Mutations at the interface of a nanobody with a YdhR family protein

The target is a YdhR family protein from Mycobacteriales: MHAQLITYKPAGIDNDRYAAEFIEPFTEYFAGLDTLVTKVWFGSPDTPVHGGFYVWQNKEAMDAFMSSDAAKDIMSREYITELTSQDWPVNVPSSIRSRGLSEANAV

The starting binder is a nanobody (VHH): QVQLVESGGGLVQAGDSLRLSCAASGRNYNAFNMGWFRQAPGKERERVASISSSDGSTDYADSVKGRFTISRDNAKRTLYLQMNTLKPEDTAVYYCAAWLGSPPDYWGQGTQVTVSS

This is the structural model for those sequences.
């Protein structure tokens, strides 16, 4: 399993347009990704930093997403600024013990 | 949506040093992994060095370890390759590359490095 933290600062877009044009369609996109174990979306209308914490089945799954048309689309949007990505291997036993992963997702 | 321009190539003597620069433009530059590749005439392009956007970790081809150093200045949006103790075998076109995932998504036009004995 491989973890990823993506952060960015939405700029130049109002909250309703951001929700309709970005959050909602990409929620459905990520919900349909079989290689994505989990994604925690973070940020609220009142916070400057938004993003997601991802757990991928493996690093190859993360790399495939990062080179995909969806990732390129995200990166091209003028309101997505200061985007960063960090990634790490997952400590699976500790993550299960502390309820960060379920045993069903850790296979 | 990332443009890369290499500079600093030239003709040098064996044992000399040379520093390559790669100026990057485009959105969300800090999210890209970056690296240097090279291609000698009649050979396939090979990775020389890379630097991770995630943690700044570096990786080198065995043929250049201890002689070449990759570095990145995010404020200047510039990637560097310091090449020390150059050998005739280092003669190639050197390319800057950038990628989110593997393989590289964006390439520069290349800069020629020629090392004479």

The site runs from a helical stretch of the target, bearing Met66, Ala71, Lys72 and Met75, through a loop from Arg77 to Leu83, into a strand from Thr84 to Asp87. The nanobody's CDR1 lies along the loop, CDR2 reaches the strand, and CDR3 faces the helical stretch. Residues are numbered sequentially along each chain, without an antibody numbering scheme. All structures and binding effects here are computed, and none is measured. Each candidate is made from, and compared with, the best design so far, called the template.

The first candidate is p.Tyr29Phe + p.Leu100Phe. In the binder, Tyr29 has no lasting contact with the target, while Leu100 rests on target Met66 and Met75. Introduced together, the mutations give a predicted affinity that is severely compromised. No reliable binding mode emerges. A rigid ring may fit poorly against the methionines, although an effect of the missing tyrosine hydroxyl cannot be excluded.

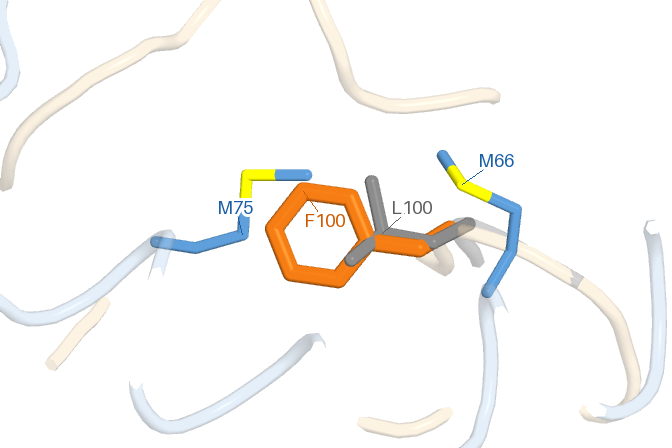
The p.Leu100Phe mutation, with the old side chain in gray, the new one in orange, and target Met66 and Met75 in blue. Each close-up shows one of several predicted models, with close polar atoms joined by dashes; a bond that most other predictions lack is treated as absent in the text.

In p.Asn28Ala + p.Ser54Asn, both original residues form hydrogen bonds. Asn28 bonds to the backbone of target Met75, Ile80, Glu82 and Leu83, while Ser54 bonds to target Asp87 and, through its own backbone, Gln86. This variant is predicted to bind far worse and is dropped. Its placement is uncertain, but alanine has no amide with which to reproduce the bonds of Asn28.

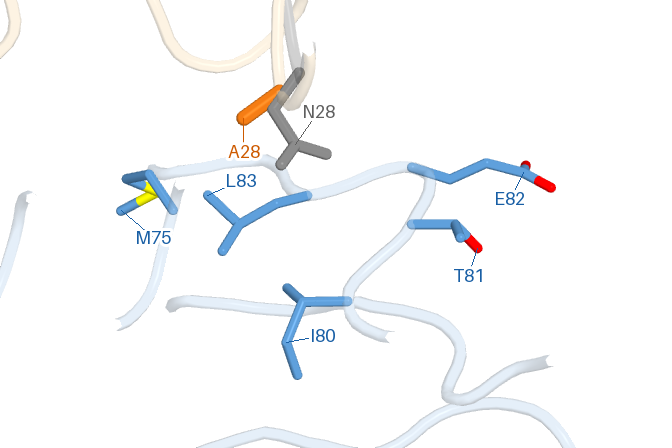
The p.Asn28Ala mutation beside target Met75 and Ile80 to Leu83.

The candidate p.Asn28Leu + p.Gly101Trp replaces the same asparagine and a glycine that grazes target Asp63, Met66 and Ser67. The modelled hold on the target is far looser, with no dependable pose. Leucine approximates asparagine in size but lacks its polar groups, and tryptophan may crowd the helical stretch.

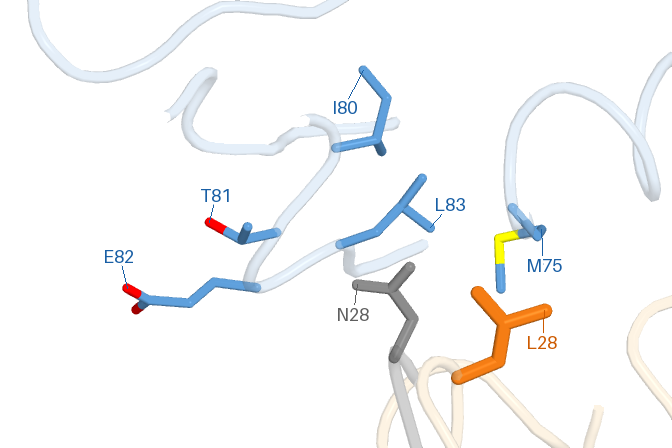
The p.Asn28Leu mutation overlaid on the template's pose, near target Met75 and Ile80 to Leu83.

With p.Asn28Thr + p.Ser54Phe, the residues bonded to the target's loop and strand again change together. In the binder, the pair gives a computed affinity that is greatly reduced, and the complex cannot be modelled with confidence. Threonine's short hydroxyl side chain is probably a poor substitute for an amide, and a phenyl ring offers target Asp87 no hydrogen bond.

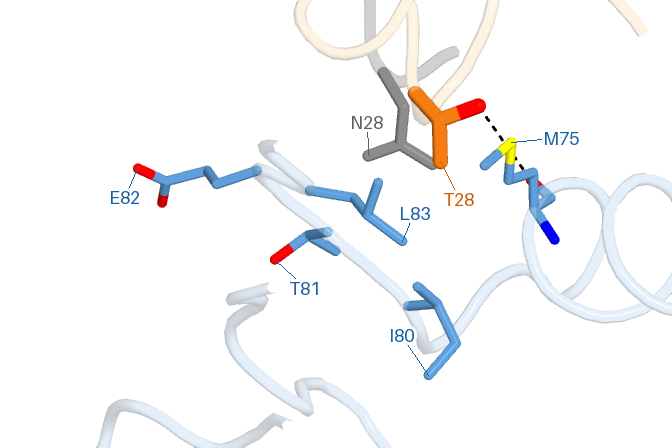
The p.Asn28Thr mutation beside target Met75 and Ile80 to Leu83.

Next, p.Asn30Phe + p.Ser54Tyr alters an asparagine that only brushes target Leu83 and the serine bonded to target Gln86 and Asp87. The variant is discarded, as it is expected to bind much worse. No trustworthy contacts are available to explain this, though either ring may be too bulky beside the strand.

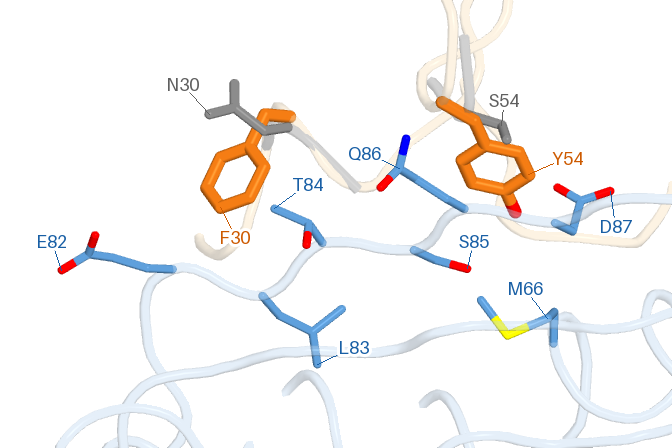
The p.Asn30Phe + p.Ser54Tyr mutations overlaid on the template's pose, with target Met66 and Glu82 to Asp87.

The pair p.Arg27Phe + p.Asn28Val changes neighbours along the target loop. Arg27 bonds to the backbone of target Arg77, Glu78 and Ile80, extending the network made by Asn28. The predicted effect is a far weaker grip, without a settled pose. Neither new side chain can form hydrogen bonds, which plausibly leaves the loop backbone without partners.

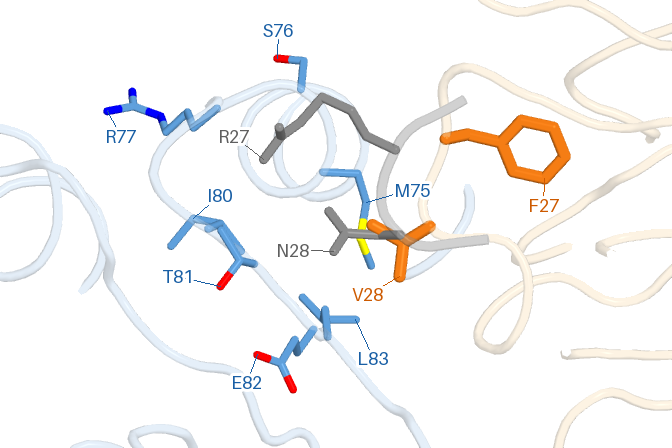
The p.Arg27Phe + p.Asn28Val mutations with target Met75 to Arg77 and Ile80 to Leu83.

In p.Asn30Leu + p.Leu100Met, the outgoing asparagine skims target Leu83 and the outgoing leucine lies against target Met66 and Met75. Introduced into the binder, these mutations improve the predicted affinity, and the candidate becomes the template. Leu30 now meets target Thr84, and Met100 reaches Ala71 as well as both methionines. Binder Arg27 trades its bond to the Glu78 backbone for bonds to that of Met75 and Ser76, while Asn28 loses its bond to Met75. Broader nonpolar contact probably explains the gain, but neither mutation can be credited alone.

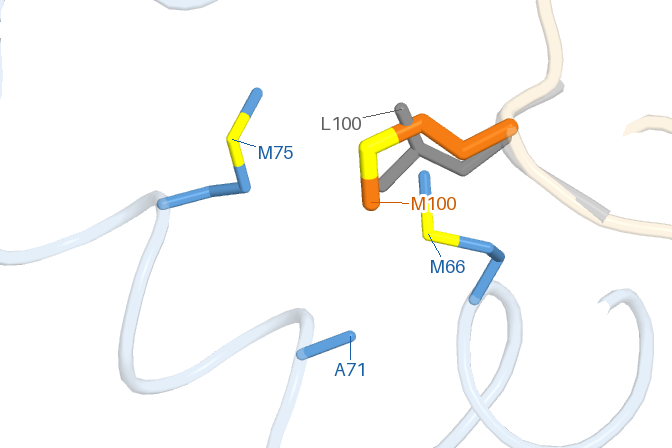
The p.Leu100Met mutation among target Met66, Ala71 and Met75.

The candidate p.Arg27His + p.Ala31Ile replaces that backbone-bonding arginine and an alanine touching only target Leu83. This variant is predicted to bind better and is kept as the template. His27 retains bonds to the backbone of target Arg77 and Ile80 and lies against Ser76, Glu78 and Thr81. Ile31 spans target Met66, Leu83, Thr84 and Ser85, with a main-chain hydrogen bond to the Leu83 backbone. Binder Asn28 also regains its bond to Met75, and Met100 reaches target Lys72. Isoleucine appears to fill space that alanine leaves empty, though histidine may contribute too.

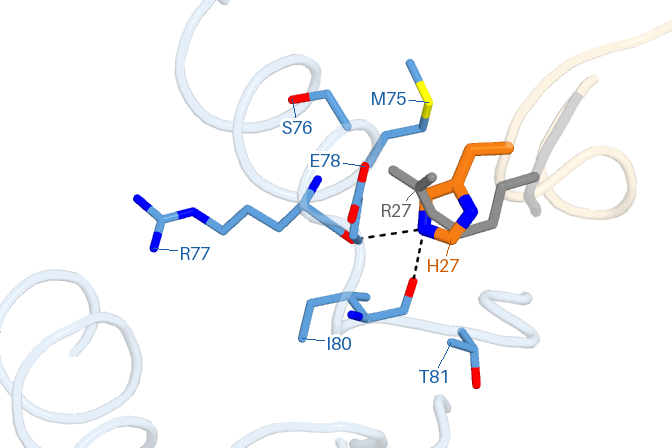
The p.Arg27His mutation beside target Met75 to Glu78, Ile80 and Thr81.

The mutations p.Phe32Tyr + p.Ser54Gly affect a ring resting on target Met75 and the serine bonded to the strand. The computed hold becomes far looser. Tyr32 makes no persistent contact, and Gly54 merely grazes target Ser85 and Gln86. Binder Met100 loses target Ala71, and the Ser102 backbone loses a bond to target Ser67. Removal of the hydroxyl that engages Asp87 is a likely contributor.

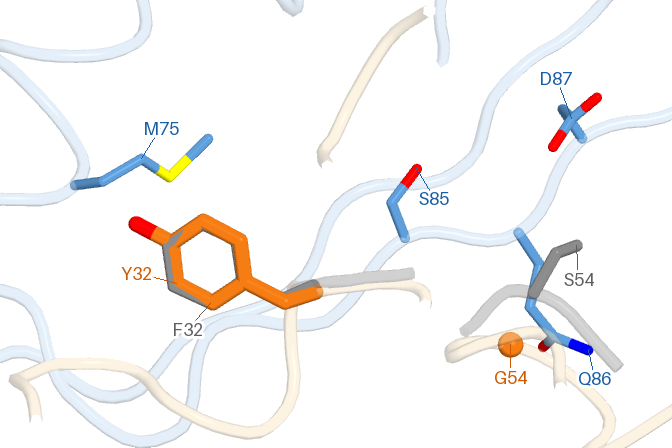
The p.Phe32Tyr + p.Ser54Gly mutations with target Met75, Ser85, Gln86 and Asp87.

In p.Ser54Val + p.Met100Leu, that serine changes along with the methionine contacting target Met66, Ala71, Lys72 and Met75. Together they give a predicted affinity that is sharply diminished, and no convincing pose results. Since the starting design accommodates Leu100, suspicion falls more on valine, whose side chain cannot bond to target Asp87.

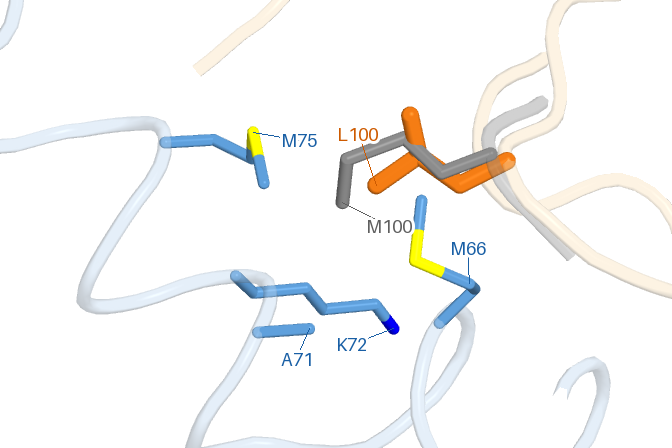
The p.Met100Leu mutation among target Met66, Ala71, Lys72 and Met75.

The pair p.Pro103Asp + p.Tyr106Trp lies in CDR3, where Pro103 has no stable target contact and Tyr106 only skims target Met75. The variant is expected to bind better and is carried forward as the template. Trp106 lies against target Lys72 and Met75, whereas Asp103 finds no steady partner. Binder Ser102 gains contact with target Asp63, although the backbone bonds from Ser102 to Ser67 and from Ser54 to Gln86 disappear. The larger indole plausibly covers more of the helical surface, but replacing proline may also help by reshaping CDR3.

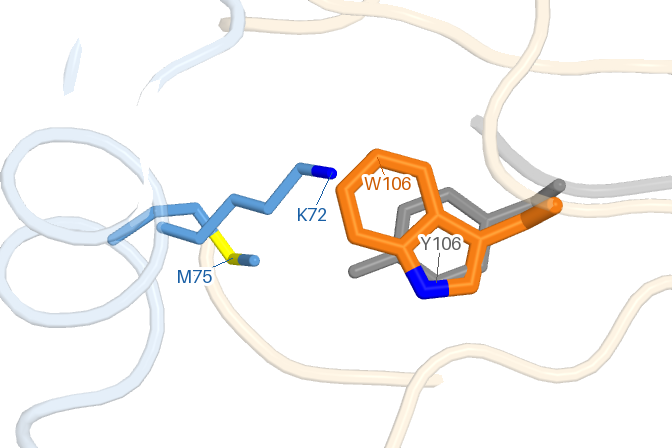
The p.Tyr106Trp mutation beside target Lys72 and Met75.

With p.Phe32Tyr + p.Asp105Glu, the changes fall on the ring at target Met75 and on an aspartate that both touches target Lys72 and forms a salt bridge with it. The modelled hold is about the same, so the template stands. Tyr32 stays on Met75 and Glu105 keeps the bridge, though binder Met100 loses Ala71 and Trp106 loses Met75. Conserving ring and charge seems sufficient, which also points to glycine as the likelier liability in p.Phe32Tyr + p.Ser54Gly.

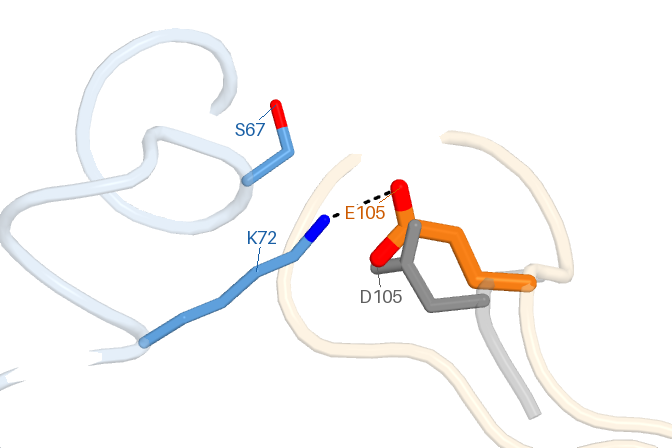
The p.Asp105Glu mutation near target Ser67 and Lys72.

The candidate p.Ile31Leu + p.Ser102Arg alters the isoleucine set against target Met66 and Leu83 to Ser85, and the serine touching target Asp63. In the binder, these mutations give a lower predicted affinity. Leu31 keeps the same neighbours but loses the main-chain bond to Leu83. Arg102 only brushes Asp63 and Ser67, forming no salt bridge, and binder Trp106 leaves Lys72. Isoleucine's branching near the backbone may position CDR1 better, although the arginine could share the blame.

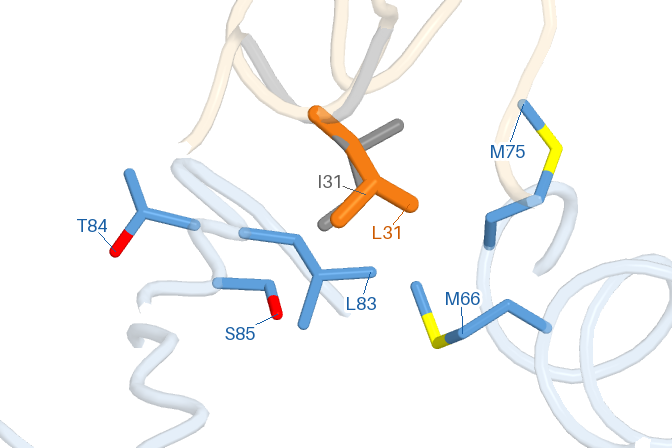
The p.Ile31Leu mutation with target Met66, Met75 and Leu83 to Ser85.

In p.Ile31Phe + p.Trp106Tyr, the same isoleucine changes with the tryptophan covering target Lys72 and Met75. This variant is predicted to bind far worse and is set aside. It has no reliable pose. Earlier templates accommodate Tyr106, which suggests that phenylalanine is too large for position 31, with the loss of the indole perhaps adding to the cost.

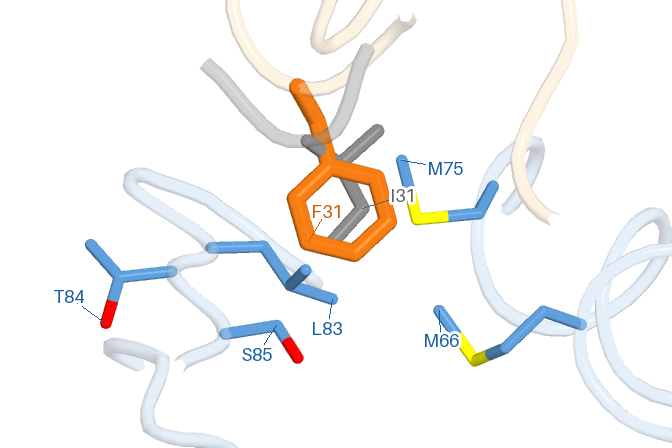
The p.Ile31Phe mutation with target Met66, Met75 and Leu83 to Ser85.

Next comes p.His27Val + p.Ser54Lys. In this template, His27 bonds to the backbone of target Arg77, Glu78 and Ile80, and Ser54 to both backbone and side chain of Asp87. The computed grip is much weaker. Val27 scarcely reaches the loop, while binder Leu30 loses Thr84 and Ile31 loses Met66. Lys54 does form a salt bridge with Asp87, but this apparently cannot offset the lost hydrogen bonds and packing.

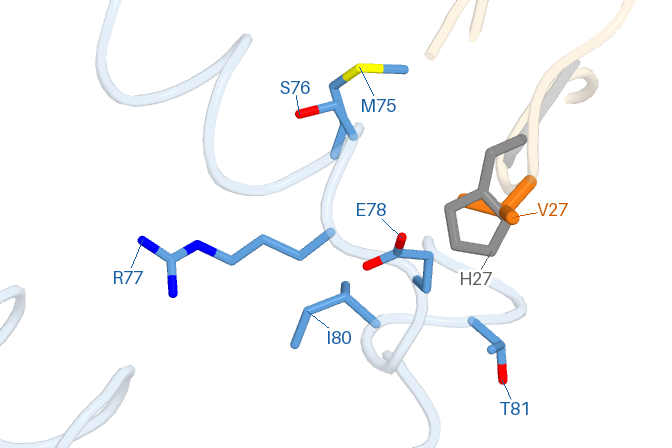
The p.His27Val mutation beside target Met75 to Glu78, Ile80 and Thr81.

The pair p.Ile31Ala + p.Asp105Asn replaces the isoleucine between target Met66 and the strand, and the aspartate paired with target Lys72. Introduced into the binder, it gives a modelled affinity that is heavily compromised. The pose shifts, leaving Ala31 hardly in contact with Leu83. Asn105 bonds to the Met66 backbone and still meets Lys72, but without a salt bridge. Binder Met100 reaches Leu83, while Asn28, Leu30 and Ser54 each lose contact with part of the site. The lost bulk and charge may both help hold the nanobody in register.

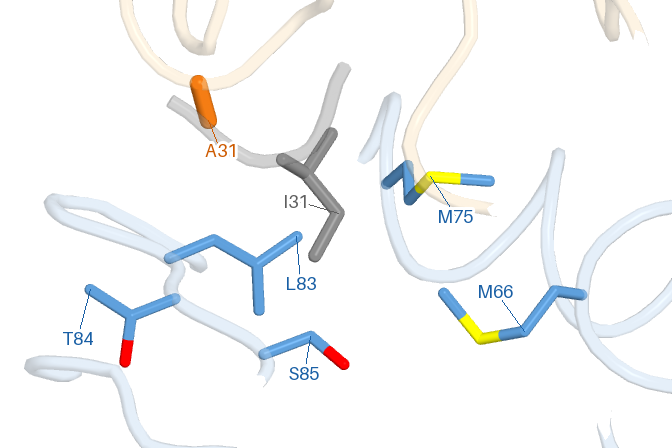
The p.Ile31Ala mutation with target Met66, Met75 and Leu83 to Ser85.

In p.Gly101Ser + p.Asp105Thr, that aspartate changes alongside the glycine grazing target Asp63, Met66 and Ser67. The variant is expected to bind far worse and is dropped. Ser101 settles against Asp63 and Met66, but Thr105 only skims Lys72. Binder Ser54 loses its bonds to Asp87, and Ser102 leaves Asp63. Loss of the salt bridge is a plausible cause, consistent with the asparagine and glutamate candidates, though a side chain at position 101 may itself displace CDR3.

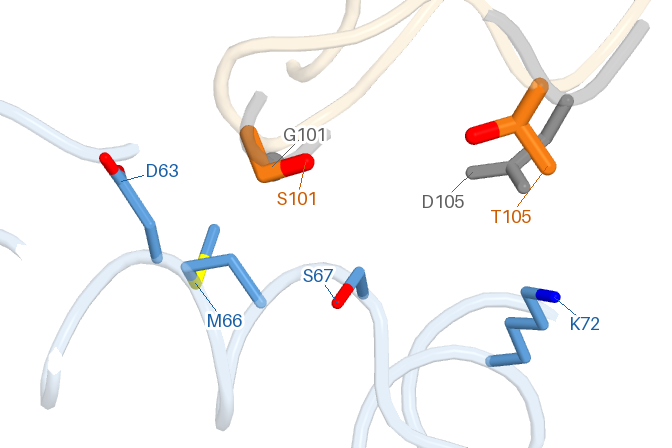
The p.Gly101Ser + p.Asp105Thr mutations with target Asp63, Met66, Ser67 and Lys72.

The best design overall therefore carries p.Arg27His + p.Asn30Leu + p.Ala31Ile + p.Leu100Met + p.Pro103Asp + p.Tyr106Trp. It is predicted to bind far better than the starting nanobody, and its interface is modelled with confidence.

Its sequence is: QVQLVESGGGLVQAGDSLRLSCAASGHNYLIFNMGWFRQAPGKERERVASISSSDGSTDYADSVKGRFTISRDNAKRTLYLQMNTLKPEDTAVYYCAAWMGSDPDWWGQGTQVTVSS

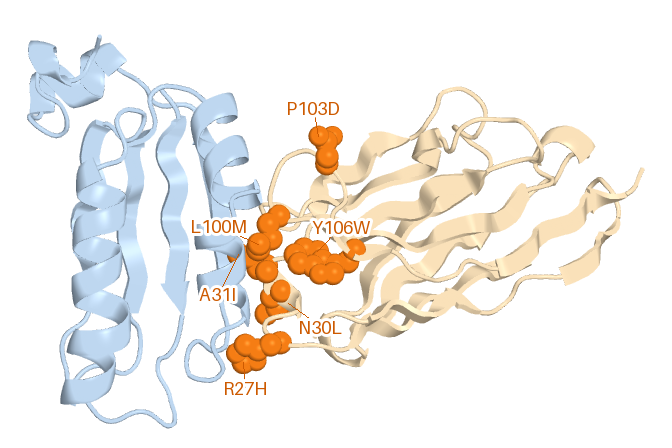
The whole final complex, with the target in pale blue, the binder in pale orange, and side chains that differ from the start as orange spheres.

Against this target, the predictions favor a binder that hydrogen bonds to the loop and strand while covering the nonpolar surface around Met66, Met75 and Leu83. Because all mutations come in pairs, preferences at single positions remain inferences. The polar contacts rest on a hydrogen-bonding side chain such as histidine at binder position 27, asparagine at 28, the small hydroxyl of serine at 54 facing target Asp87, and an acidic residue at 105 opposite target Lys72. For packing, the predictions favor leucine at 30, isoleucine at 31, an aromatic ring at 32, flexible methionine at 100 and tryptophan at 106, the last accompanied by Asp103. They weigh against replacing Asn28 or Ser54, making position 27 nonpolar, neutralizing position 105 or exchanging Ile31, and, less certainly, against a ring at 100 or added bulk at 101 and 102.